User: A leucine near the end of my target's last helix is touched by two helices of a minibinder. The target is a (2Fe-2S) ferredoxin domain-containing protein from Archaeoglobi, possibly just one domain of it.

Target sequence: MRIGIKYCGGCNESYKREMIEEILKRELKNCQFFYSNNADLIVCISGCKKGCAAEKVSGNFVHFDEWVGEDKVLTKIKAKLSELLRS

Starting binder: DYLARLAALRDLVENSKISPSFRREILNQMDKNERTMRKIMAVPPGSKERRRLERKFRRQNARLVRLLDRFIAAQ

Predicted complex (target, then binder):
Amino acid sequence: MRIGIKYCGGCNESYKREMIEEILKRELKNCQFFYSNNADLIVCISGCKKGCAAEKVSGNFVHFDEWVGEDKVLTKIKAKLSELLRS
Amino acid sequence: DYLARLAALRDLVENSKISPSFRREILNQMDKNERTMRKIMAVPPGSKERRRLERKFRRQNARLVRLLDRFIAAQ
């Protein structure tokens, strides 16, 4: 499965966004990761509540704009991947 | 594609801390769904056999999704 990582470019970061990417790469070893909007799932990671990384994203995506802890990161991904099995 | 989505979820299930019996139940259903999908891919589009397998797959996928809803809630 192809996973696109998208950061916003201009936010003052309120948390280390790279922690989310690291968790996903660790737990999803059979996925390919790209810095691209051309993927099966886009993971939008904003540094602040402006949510800039999710702007104009179409298709299947999840959005993070704050640090929610590892368990909630994984729960959100599990929920989205389960949703994708329905379609 | 479906098999790629299934493989990603299989990783999350295998790495989870749910009971061994519940993990086995989910993984067994994933195996059933994968086998049926591979059979679908091996028959001509539009054939009676493909339509039969697709109906079977829809039931299997509904079961898997219900198991995954329980999996997500177990956190």
């Amino acid at each position: 499965m192809r996973i696109g990582i998208k950061y916003c470019g201009g936010c003052n970061e309120s948390y280390k966004r790279e922690m989310i990417e690291e968790i996903l790469k660790r737990e999803l070893k059979n996925c390919q990761f790209f810095y691209s909007n051309n993927a099966d799932l886009i993971v939008c990671i904003s540094g602040c509540k402006k949510g800039c990384a999710a702007e104009k994203v179409s298709g299947n995506f999840v959005h993070f704009d704050e640090w929610v802890g590892e368990d909630k990161v994984l729960t959100k991904i599990k929920a989205k991947l389960s949703e994708l099995l329905r379609s | 594609d479906y098999l790629a989505r299934l493989a990603a979820l299989r990783d999350l299930v295998e790495n989870s801390k749910i009971s061994p019996s519940f993990r086995r139940e989910i993984l067994n259903q994933m195996d059933k769904n994968e086998r049926t999908m591979r059979k679908i891919m091996a028959v001509p589009p539009g054939s009676k056999e493909r339509r039969r397998l697709e109906r079977k797959f829809r039931r299997q996928n509904a079961r898997l999704v219900r198991l995954l809803d329980r999996f997500i809630a177990a956190q």

How do they fit together?

Advisor: All structures and binding effects here are computed, not measured. That leucine is the target's Leu85, which meets Tyr2 and Leu9 from the binder's first helix and Asn61 and Leu64 from its third. The first helix also reaches the target's Met1 and its Glu27 to Asn30 stretch, while the third runs along target Lys78 to Arg86.

User: What does D11H/N61E do to the binder?

Advisor: It ranks far worse, and no reliable pose emerges. Asp11 hydrogen-bonds to target Asn30, and Asn61 to the backbone of target Leu85. Glutamate cannot donate a hydrogen bond as asparagine can, but either edit could be responsible.

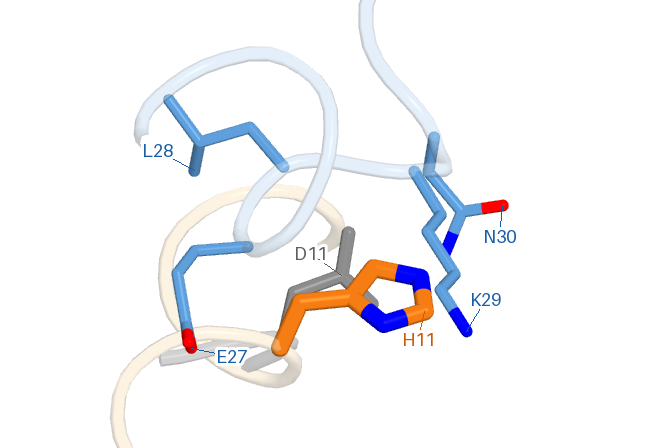
D11H laid onto the parent's pose near target Glu27 to Asn30, with the old side chain gray, the new one orange and target residues blue. Only one of the repeated predictions is pictured each time, with dashes for its possible hydrogen bonds; the discussion ignores those that don't recur across predictions.

User: And L68F, in the third helix?

Advisor: This is a poorer predicted binder. Leu68 rests on target Ser82, and phenylalanine reaches Leu85 as well. Contacts also appear elsewhere, so the contact changes don't explain the drop.

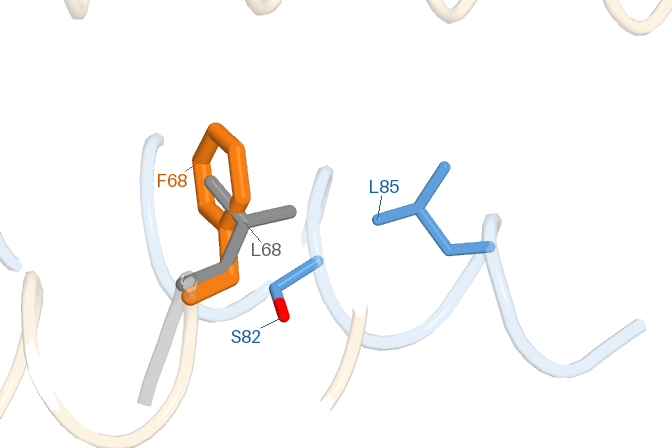
L68F beside target Ser82 and Leu85.

User: How does L6I/I72A fare?

Advisor: It ranks worse. Ile6 leans on target Leu85, which Leu6 only grazes, and Ala72 still meets target Lys78 and Ala79, but the binder's Leu68 loses Ser82. Alanine may fill its space less well, though the edits can't be separated.

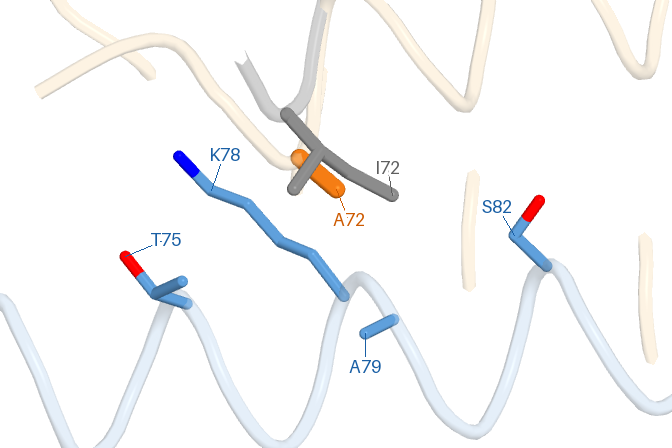
I72A with target Thr75, Lys78, Ala79 and Ser82.

User: What about A4P?

Advisor: The predicted effect is positive, so this becomes the parent sequence. Like alanine, proline sits against target Met1. The binder's Leu6 now engages Leu85 while Leu64 lets go, and Asn15 loses a hydrogen bond to the target's Glu27 side chain. Proline is often tolerated in a helix's first turn and may steady it here.

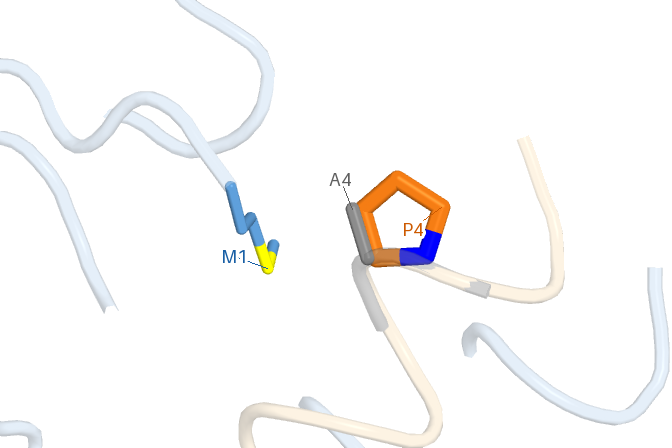
A4P next to target Met1.

User: With Pro4 in place, what does L6F do?

Advisor: The variant is expected to be a much weaker binder. Leu6 lies against target Leu85, whereas phenylalanine yields no dependable pose. The rigid ring may be too bulky there.

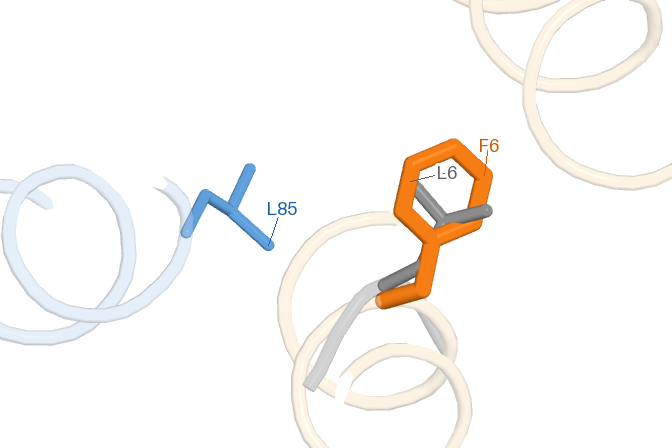
L6F beside target Leu85.

User: How about L68Q?

Advisor: It ranks far worse, and the binder can't be placed with confidence. Leu68 covers target Ser82, and a polar amide may be a poor replacement for that hydrocarbon surface.

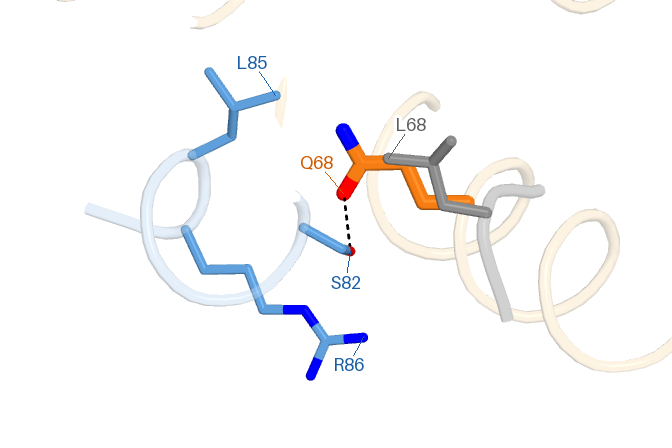
L68Q with target Ser82, Leu85 and Arg86.

User: And L68I?

Advisor: It is predicted to bind worse. Isoleucine only brushes target Ser82, and the binder's Leu6 slips off Leu85. With phenylalanine and glutamine also falling short, this position seems to prefer leucine's shape as well as its hydrophobicity.

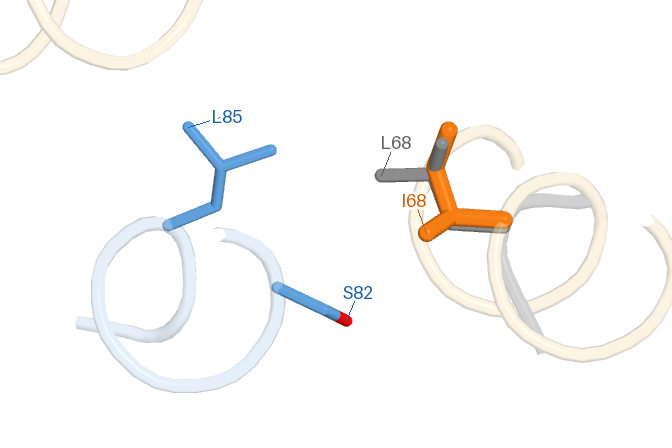
L68I near target Ser82 and Leu85.

User: What happens with A8S/I72Y?

Advisor: The predicted effect is strongly negative, with no trustworthy pose. In the parent sequence, Ala8 touches target Leu81, and Ile72 touches target Lys78 and Ala79. A hydroxyl against leucine could be costly, as could a large ring at position 72.

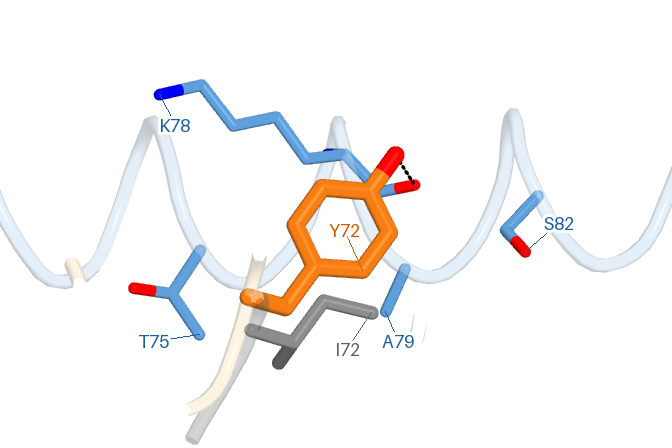
I72Y with target Thr75, Lys78, Ala79 and Ser82.

User: What of Y2L/L12H/I72V?

Advisor: That ranks far worse, leaving the pose uncertain. The edits alter Tyr2 on target Leu85, Leu12 on target Glu27, Leu28 and Lys78, and Ile72 on Lys78 and Ala79. Histidine may be too polar for leucine's place, but no edit is isolated.

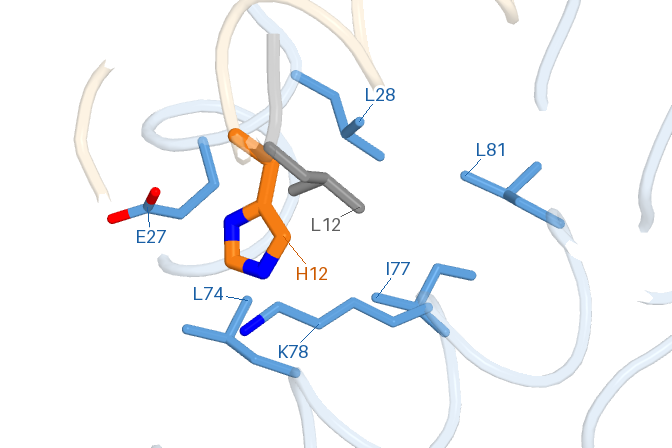
L12H laid onto the parent's pose among target Glu27, Leu28, Lys78 and Leu81.

User: Suppose leucine and alanine trade places, as A8L/L12A?

Advisor: The result is a far poorer predicted binder, with no credible pose. Leucine might crowd target Leu81 where Ala8 fits, and alanine might leave a gap by target Leu28 and Lys78.

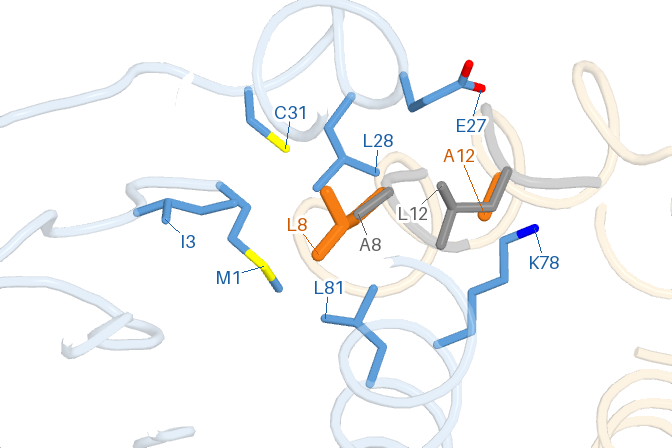
A8L/L12A with target Met1, Glu27, Leu28, Lys78 and Leu81.

User: And P4S/A8I/L68T?

Advisor: It ranks far worse and gives no convincing complex. The side chains facing target Met1, Leu81 and Ser82 all change together. Isoleucine and threonine branch near the backbone, which helices tend to disfavor, but the cause is unresolved.

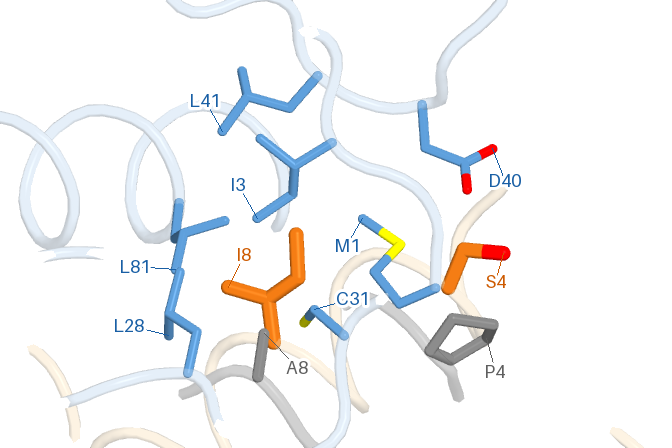
P4S and A8I near target Met1, Leu28 and Leu81.

User: How does N61Q/V65M do?

Advisor: It is predicted to bind better and becomes the parent sequence. Gln61 keeps asparagine's hydrogen bond to the target's Leu85 backbone. Met65 retains valine's contact with target Arg86 and extends to Ser82, which the binder's Leu68 gives up. The binder's Arg5 also picks up Leu85. Longer side chains may span this gap better, though the credit belongs to the pair.

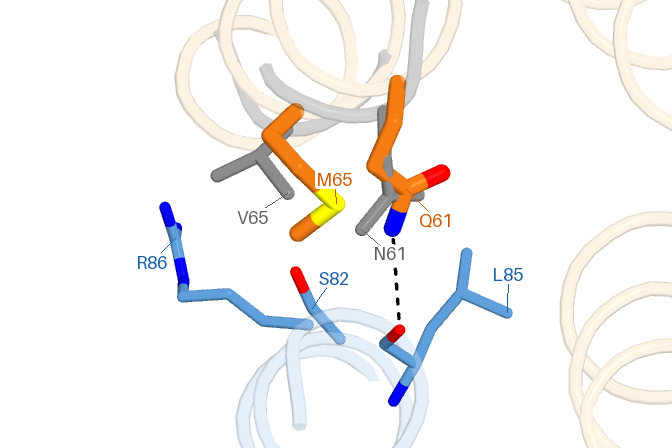
N61Q/V65M with target Ser82, Leu85 and Arg86.

User: What does L9V/D11I/L12I do?

Advisor: Its predicted effect is strongly negative. Val9 still meets target Leu81 and Leu85, and Ile12 trades Glu27 for Leu81. Ile11 touches target Asn30 but cannot replace aspartate's hydrogen bonds to Lys29 and Asn30. The binder's Pro4, Asn15 and Met65 also lose contacts, although Gln75 gains target Lys78. The missing hydrogen bonds are one plausible cause.

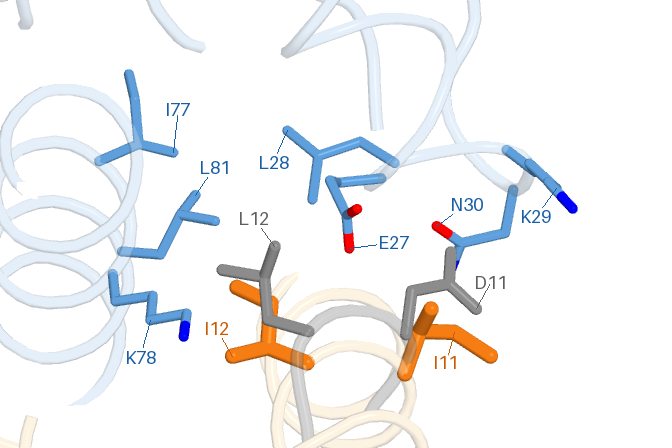
D11I/L12I with target Glu27 to Asn30, Lys78 and Leu81.

User: What about D1S/R5I/R38K?

Advisor: This is expected to be a stronger binder, and all three edits join the parent sequence. Arg5 lies on target Leu84 and Leu85, hydrogen-bonding to the Leu84 backbone and Ser87. Ile5 gives up those bonds but nestles among target Met1, Leu81, Leu84 and Leu85. Positions 1 and 38 make no lasting target contact before or after, so this hydrophobic fit is the likeliest explanation, though it isn't tested alone.

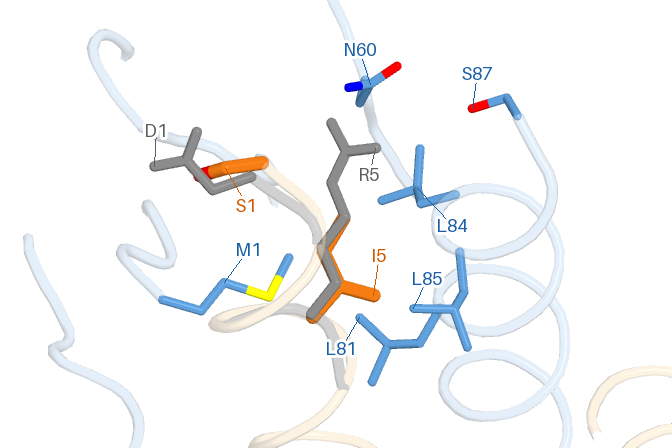
D1S and R5I with target Met1, Leu81, Leu84, Leu85 and Ser87.

User: And M65Q/F71W?

Advisor: It ranks about the same, so the parent sequence stays. Gln65 hydrogen-bonds to target Ser82 and Arg86, where methionine simply packs, and Trp71 rests on target Lys78 as phenylalanine does. Both may be tolerated, or their effects may cancel.

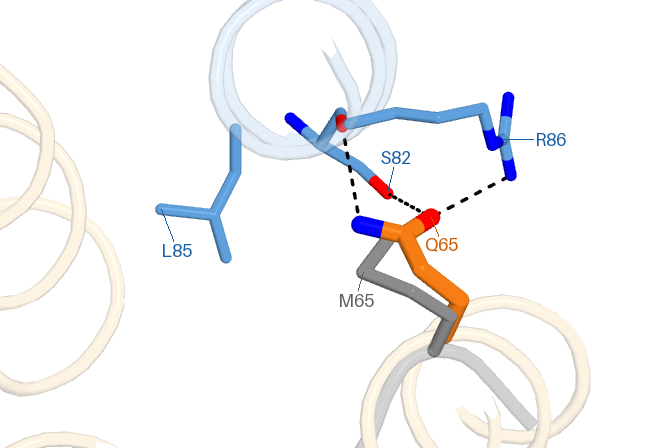
M65Q with target Ser82, Leu85 and Arg86.

User: What does I5E do?

Advisor: It is predicted to bind far worse, with no reliable pose. Glutamate puts a charge where Ile5 meets the target's methionine and leucines. Arginine is also charged, but its longer chain can pack while its tip reaches polar partners, which may explain why it holds a pose.

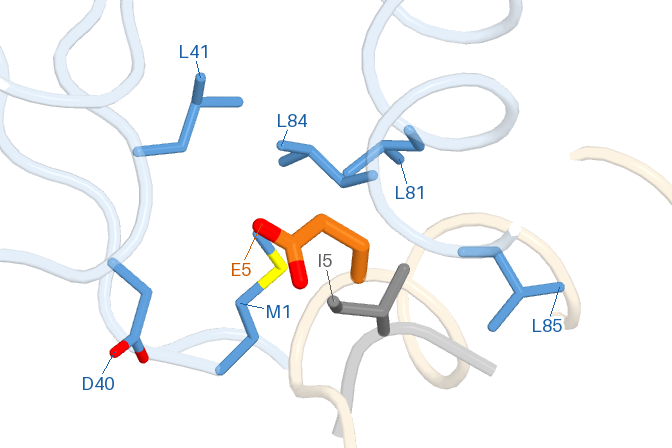
I5E laid onto the parent's pose by target Met1, Leu81, Leu84 and Leu85.

User: Which design comes out best, and what does this target want?

Advisor: The best carries D1S/A4P/R5I/R38K/N61Q/V65M. It ranks far better than the start, with a confidently predicted interface.

Final binder: SYLPILAALRDLVENSKISPSFRREILNQMDKNERTMKKIMAVPPGSKERRRLERKFRRQQARLMRLLDRFIAAQ

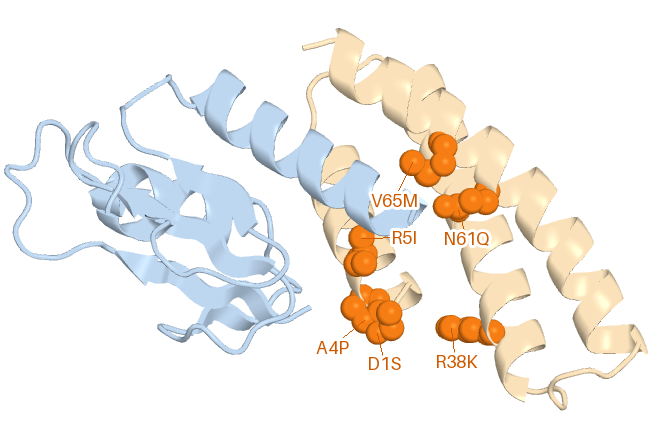
The final complex, with the target pale blue, the binder pale orange and side chains that differ from the start as orange spheres.

The predictions favor hydrophobic cover for the target's Met1, Leu81, Leu84 and Leu85, supplied by the binder's Tyr2, Pro4, Ile5, Leu6 and Leu9. Nearby, they favor keeping the small Ala8, Leu12 against target Leu28 and Lys78, and Asp11 hydrogen-bonded to target Asn30.

On the binder's third helix, the favored design has an amide at 61 for the Leu85 backbone, a long side chain at 65 for Ser82 and Arg86, and leucine at 68. Asp69 forms a salt bridge with target Arg86, while an aromatic ring at 71 and Ile72 lie on target Lys78.

The clearest things to avoid are glutamate at binder position 5, phenylalanine at 6, and glutamine, isoleucine or phenylalanine at 68. Every variant that changes 8, 11, 12 or 72 also ranks worse, but always with other edits present, so those preferences are less certain.